The target is a FERM domain-containing protein from Euteleostomi, possibly just one domain of it.

Target sequence: MPNVLKVYLENGQTKAFRFESSTTVKDIVLTLQEKLSIRSIAHFALVLEEQYNLAKIHLLHEEELIAQVVQKRDSHDYRCLFRVCFVPRDPLDLLQEDPVAFEYLYLQVTLGLGEIMV

Starting nanobody: EVQLVESGGGLVQPGGSLRLSCAASGRTFLISKMGWFRQAPGKGRELVASIEVVGDEEYYPDSVEGRFTISRDNAKRMVYLQMNSLRAEDTAVYYCAARVRLGPLEYEVYWGQGTQVTVSS

A model of the two together, with the target as the first chain:
């Protein structure tokens, strides 16, 4: 189907979102909040990761239209990710306030290590 | 903090195959993504393959898709690049690279010394 955005999660799963010409980045983030039962959505954002290099990542602004974001980009060369981009001052407060959000932060840190650590 | 050592480069005829190896040492548990880059004389360094540590998703640019395959062996801390159907334009120094995540929007990349691949009749 045309007009589908694939979003990668830190747990290795992907979610597909149908979008219209008026769909914003914020619309996708709020849909993810609902689907994942996240309370503290302000810590999260969508980002674009360039696949043709290792270190280039772009924060997407909430007001951007998904149609515009994907129009001039080859989906083979870019990946859209949902991740914690605004790290809480004290992660233990997040654990109490929003265990789901804490789990994503934990996965983000541990999965970024490349191996399971004890 | 991460050290990378490539091997397996050499001279090969067009249409031939070569397998590059990359040994990783140091704080390898910090690595989130591995890649192979190449640099031909007078050109910039370009990615030719990468592999995510989580999920093993691979990426190849169009110029090598179908001909090159990246793989890894976590137990040996090795990453490989299988290069098939080699062409003269594949001649370059090939570099292994490791991406370490420093923060949500911040990466650091470590590089090996490079290994020469020459495709010539």
């Amino acid at each position: 189907m045309p007009n589908v955005l694939k979003v990668y999660l830190e747990n290795g799963q992907t979610k597909a979102f149908r979008f219209e010409s008026s769909t914003t980045v914020k619309d996708i983030v709020l849909t993810l909040q609902e689907k994942l039962s996240i309370r503290s959505i302000a810590h999260f954002a969508l980002v674009l990761e360039e696949q043709y290099n290792l270190a280039k990542i772009h924060l997407l602004h909430e007001e951007e239209l998904i149609a515009q974001v994907v129009q001039k980009r080859d989906s083979h060369d870019y990946r859209c990710l949902f991740r914690v981009c605004f790290v809480p001052r004290d992660p233990l407060d997040l654990l109490q306030e929003d265990p789901v959000a804490f789990e994503y932060l934990y996965l983000q840190v541990t999965l970024g290590l490349g191996e399971i650590m004890v | 903090e991460v050290q990378l050592v490539e091997s397996g480069g050499g001279l090969v005829q067009p249409g031939g195959s070569l397998r590059l190896s990359c040994a990783a040492s140091g704080r390898t548990f910090l690595i989130s993504k591995m890649g192979w880059f190449r640099q031909a004389p007078g050109k910039g360094r370009e990615l030719v393959a990468s592999i995510e540590v989580v999920g093993d998703e691979e990426y190849y640019p169009d110029s090598v898709e179908g001909r090159f395959t990246i793989s890894r062996d976590n137990a040996k801390r090795m990453v490989y690049l299988q290069m098939n159907s080699l062409r003269a334009e594949d001649t370059a120094v090939y570099y292994c690279a490791a991406r370490v995540r420093l923060g949500p929007l911040e990466y650091e990349v470590y590089w090996g010394q490079g290994t020469q691949v020459t495709v010539s009749s």

The site spans strands carrying E49, R79 and R83, loops carrying L54, C85 and L113, and nearby helices. Numbering runs sequentially along each chain, without an antibody scheme. Every structure and binding effect here is computed, not measured.

Substitutions are always in the binder, and the residues they contact are the target's. Each variant is compared with the baseline, the best design so far.

What do you predict for F to G at position 29, S to R at 32 and P to V at 104? F29 rests against L113, S32 has no steady partner, and P104 contacts R83, C85 and V87.

Result: Probably weaker engagement. R32 gains a salt bridge to E10, but G29 only grazes the target, and binder residues 104 and 107 lose hydrogen bonds. No single cause can be isolated.

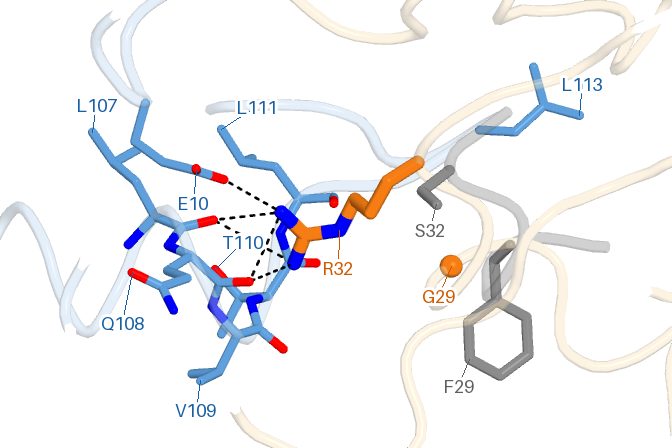
Substitutions at 29 and 32 near target E10, Q108 and L113, with old side chains gray, new ones orange and target residues blue. Only one of the repeated predictions is pictured each time, with dashes for its possible hydrogen bonds; only those that persist from model to model count as bonds in the text.

Would binding suffer with F to Y at position 29, I to A at 31 and Y to R at 107? F29 contacts L113, I31 brushes it, and Y107 hydrogen-bonds to E49 and R83 while touching A55 and I57.

Result: Yes, predicted binding suffers greatly, and the binder cannot be placed reliably. Repulsion between the new arginine and target R83 may contribute.

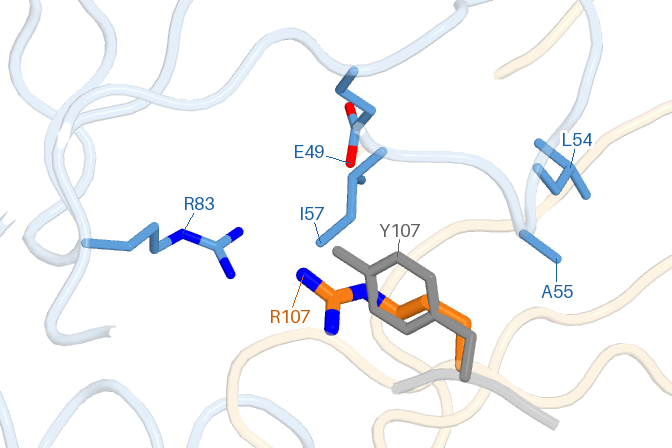
Y to R at 107, near target E49, I57 and R83.

Is it bad news to change F to M at position 29, V to I at 54 and R to I at 99? F29 contacts L113, V54 contacts L111, and R99 pairs with E49 and holds target L54.

Result: Yes, very bad news for predicted binding, with no dependable pose. Losing the R99 salt bridge is a plausible cause.

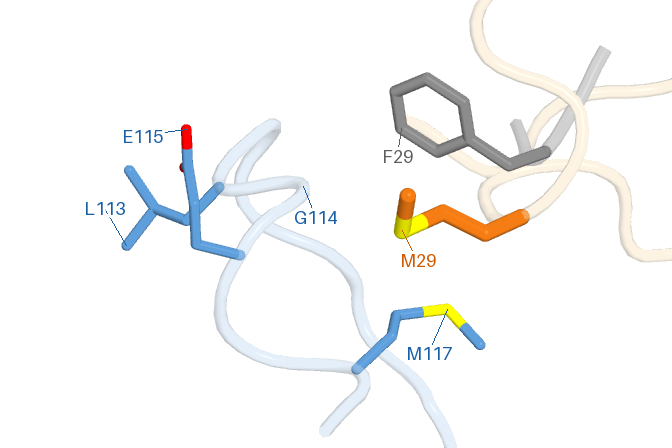
F to M at 29, near target L113 and E115.

What follows from V to I at position 54 alone? This CDR2 valine leans on L111.

Result: Probably no change in engagement. Isoleucine keeps that contact, suggesting that it did not cause the previous collapse by itself.

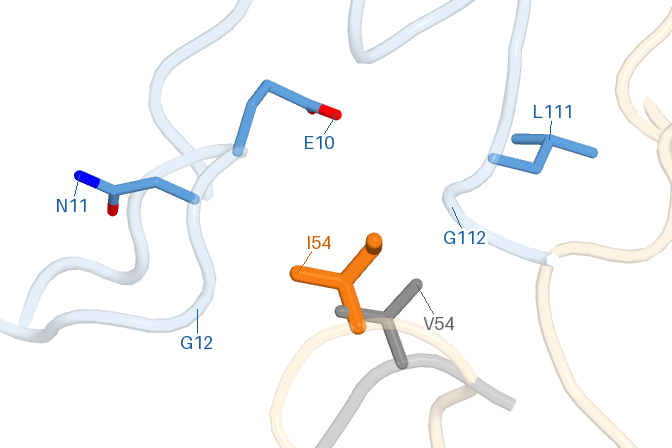
V to I at 54, near target L111 and G112.

Would binding suffer with E to T at position 58? This CDR2 glutamate has no steady partner.

Result: No, it is predicted to hold steady. Threonine finds no partner either, so the charge seems dispensable.

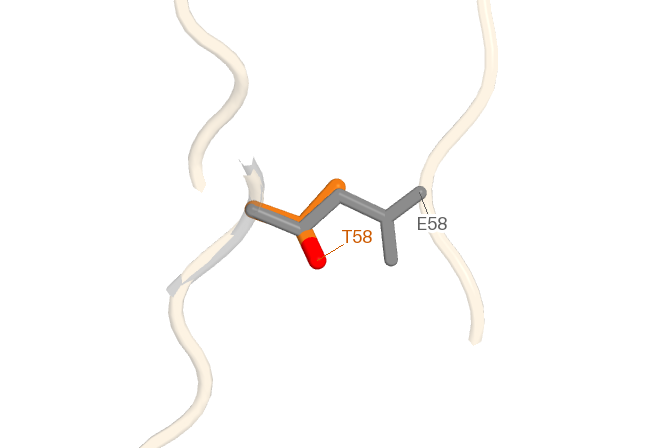
E to T at 58, with no target residue close enough to draw.

Is F to L at position 29 bad news? The CDR1 ring lies against L113.

Result: Neither good nor bad for predicted binding. Leucine contacts L113 and I116, apparently an adequate hydrophobic stand-in here.

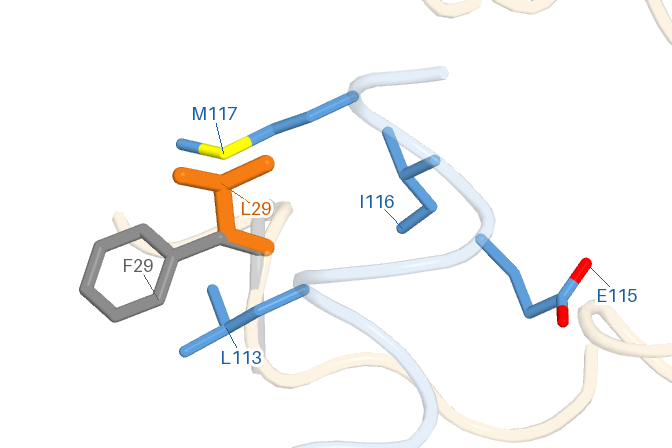
F to L at 29, near target L113 and I116.

What do you expect from T to I at position 28, L to F at 30 and V to I at 54? T28 has no steady partner, L30 skims G112, and V54 contacts L111.

Result: Probably no change in engagement. I28 reaches M117, F30 meets L113, and I54 adds E115. These extra contacts bring no evident gain.

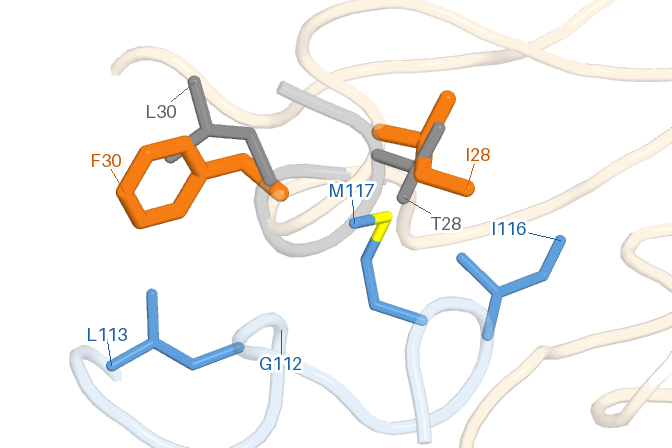
Substitutions at 28 and 30, near target L113 and M117.

Would binding suffer with L to G at position 30, E to M at 52 and V to I at 54? L30 skims G112, V54 contacts L111, and E52 pairs with R79 but sits near the like-charged E49.

Result: No, it is expected to hold steady. G30 has no steady contact, I54 keeps L111, and M52 scarcely reaches R79. Relieved repulsion or new binder contacts around L113 may offset the lost salt bridge.

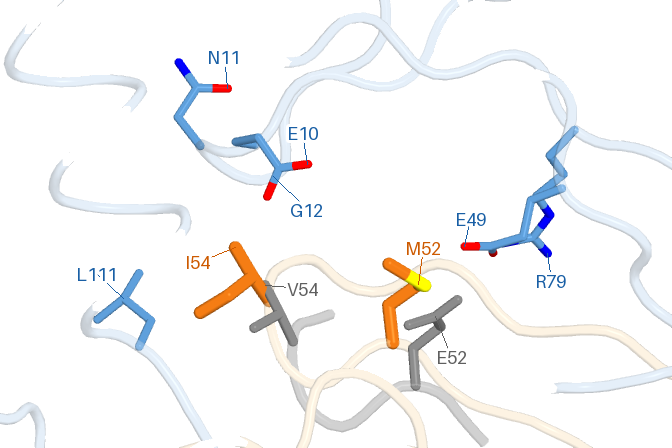
Substitutions at 52 and 54, near target E49, R79 and L111.

Is it bad news to change E to T at position 57, A to E at 97 and Y to I at 107? E57 contacts Y8 and pairs with R79, A97 grazes target L54, and Y107 bonds to E49 and R83.

Result: Yes, predicted binding is far worse, with no reliable placement. A charge beside hydrophobic L54 could be costly, as could removing the tyrosine.

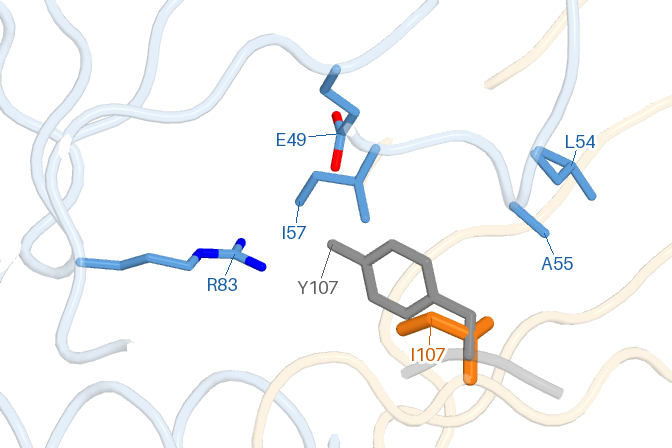
Y to I at 107, overlaid on the baseline pose near target E49, I57 and R83.

What do you predict for V to L at position 54, whose partner is L111?

Result: Probably no change in engagement. Leucine keeps the contact, so these similar aliphatic side chains seem interchangeable.

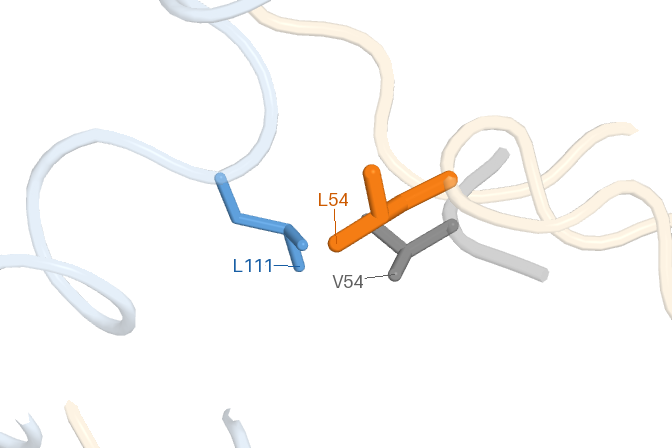
V to L at 54, beside target L111.

Would binding suffer with R to K at position 101? This CDR3 arginine pairs with E10, bonds to the Q108 backbone and sits near the like-charged R83.

Result: No, modelled binding holds steady. Lysine keeps both E10 and Q108. Binder Y107 loses its hydrogen bonds, which suggests they are not essential.

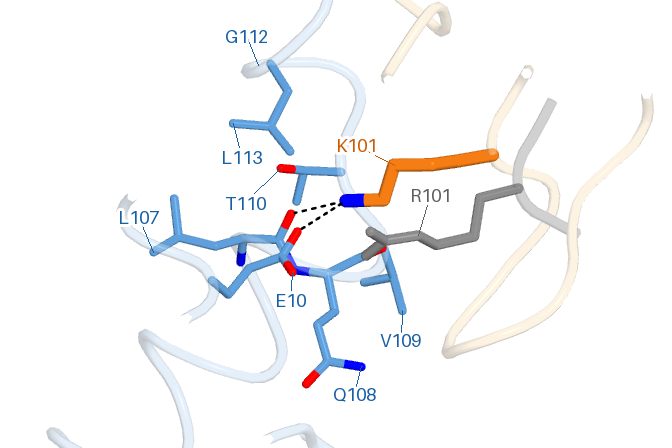
R to K at 101, near target E10 and Q108.

Is it bad news to change S to G at position 50, V to I at 53 and V to F at 54? S50 brushes Q51 and target L54, V53 brushes G114, and V54 contacts L111.

Result: Yes, very bad news in the prediction, with no trustworthy pose. Added bulk may crowd the L111 loop, or glycine may loosen CDR2.

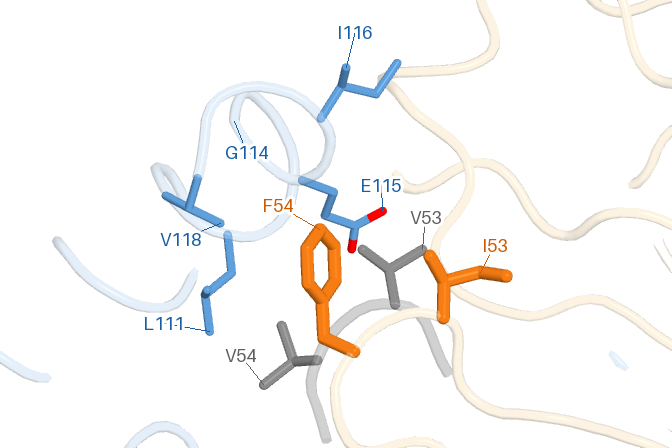
Substitutions at 53 and 54, near target L111 and G114.

What follows from M to L at position 34, E to W at 57 and E to T at 58? M34 and E58 lack steady partners, while E57 contacts Y8 and pairs with R79.

Result: Probably stronger engagement, and all three substitutions enter the baseline. W57 lies against Y8, Q51 and R79 and hydrogen-bonds to Q51, while L34 grazes target L54. The broad ring plausibly outweighs the lost salt bridge, though its effect is not isolated.

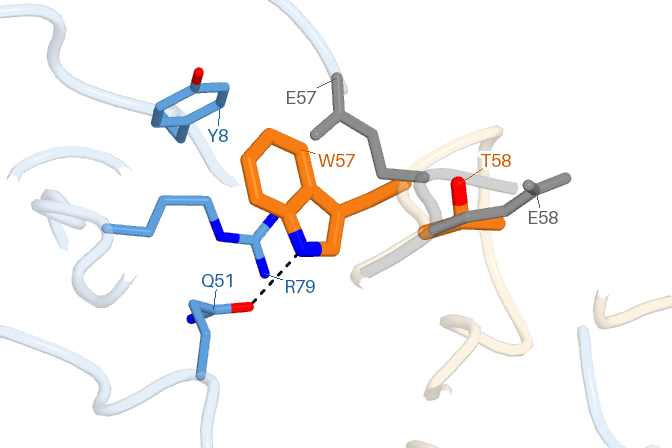
Substitutions at 57 and 58, with target Y8, Q51 and R79.

Would binding suffer with P to L at position 104? This CDR3 proline contacts C85 and V87.

Result: No, predicted binding improves, and the substitution is carried forward. L104 spans V84, C85, F86 and V87, probably covering this hydrophobic stretch more fully than proline or the valine tried earlier.

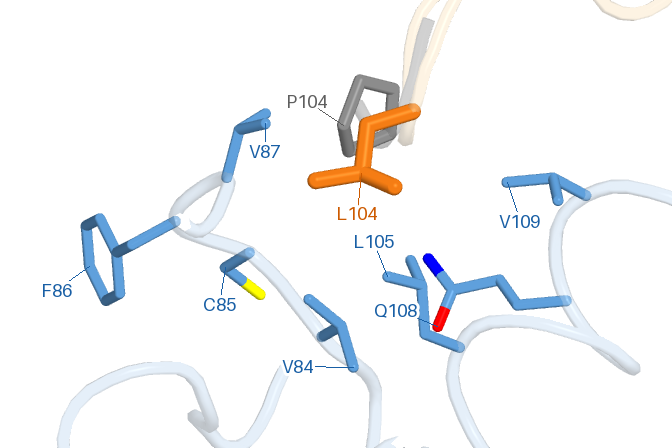
P to L at 104, near target V84, C85, F86 and V87.

Is F to L at position 29 bad news on this baseline? F29 now only skims L111, G112 and L113.

Result: Yes, predicted binding worsens. L29 gains a backbone hydrogen bond with L113 and touches E115, but binder L34 loses the L113 contact it has in this baseline. That may explain why a once neutral substitution now costs something.

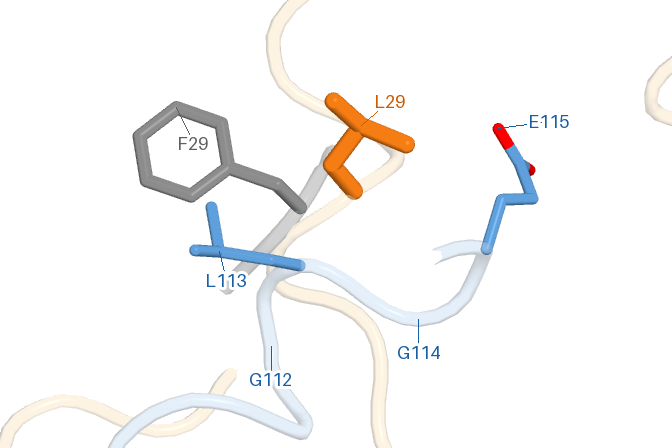
F to L at 29, near target L113 and E115.

What do you expect from K to L at position 33? This CDR1 lysine pairs with E49, hydrogen-bonds to Q51, touches target L54 and lies near the like-charged R79.

Result: Probably much weaker engagement. Leucine keeps only L54, and binder L47 and Y59 lose hold of target Y52. The lysine's polar bonds appear to anchor this region.

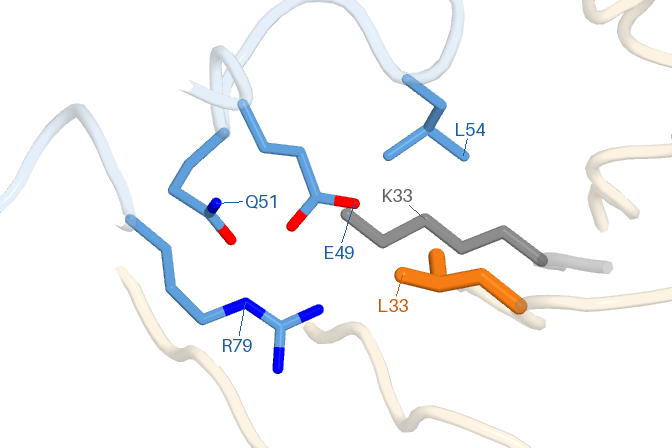
K to L at 33, near target E49, Q51 and L54.

Would binding suffer with L to R at position 34, S to G at 50 and A to L at 97? L34 contacts L113, while S50 and A97 graze target L54.

Result: Yes, predicted binding suffers greatly, and no pose is dependable. Positions 34 and 97 usually face into the nanobody's core, so charge or bulk there may disturb its fold. G50 could also contribute.

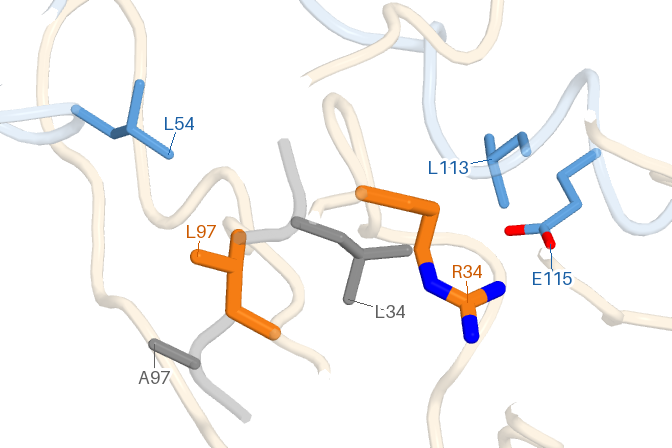
Substitutions at 34 and 97, near target L54 and L113.

The best design carries M to L at position 34, E to W at 57, E to T at 58 and P to L at 104. It is predicted to bind better than the start, with moderate confidence in the modelled interface.

Final sequence: EVQLVESGGGLVQPGGSLRLSCAASGRTFLISKLGWFRQAPGKGRELVASIEVVGDWTYYPDSVEGRFTISRDNAKRMVYLQMNSLRAEDTAVYYCAARVRLGLLEYEVYWGQGTQVTVSS

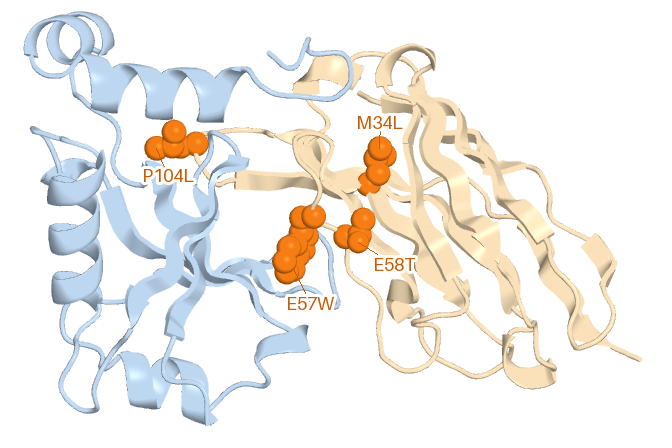
The final complex, with the target pale blue, the binder pale orange and substituted side chains as orange spheres.

The predictions favor positive charge facing target E49, supplied by binder K33 and R99, with the clearest evidence for K33. They favor leucine at 104 against target V84 to V87 and, less certainly, tryptophan at 57 against Y8, Q51 and R79. Around these, binder F37, L47 and V109 cover target L54, binder Y59 meets target Y52, H76 and D77, and CDR1 holds target L113. Position 54 accepts valine, isoleucine or leucine, while 58 appears to matter little.

The predictions argue against leucine at 33, and at 29 in the final design. Replacing R99 or Y107, putting glycine at 50, enlarging A97, or placing arginine at 34 or phenylalanine at 54 also looks risky, although each was tried only alongside other substitutions.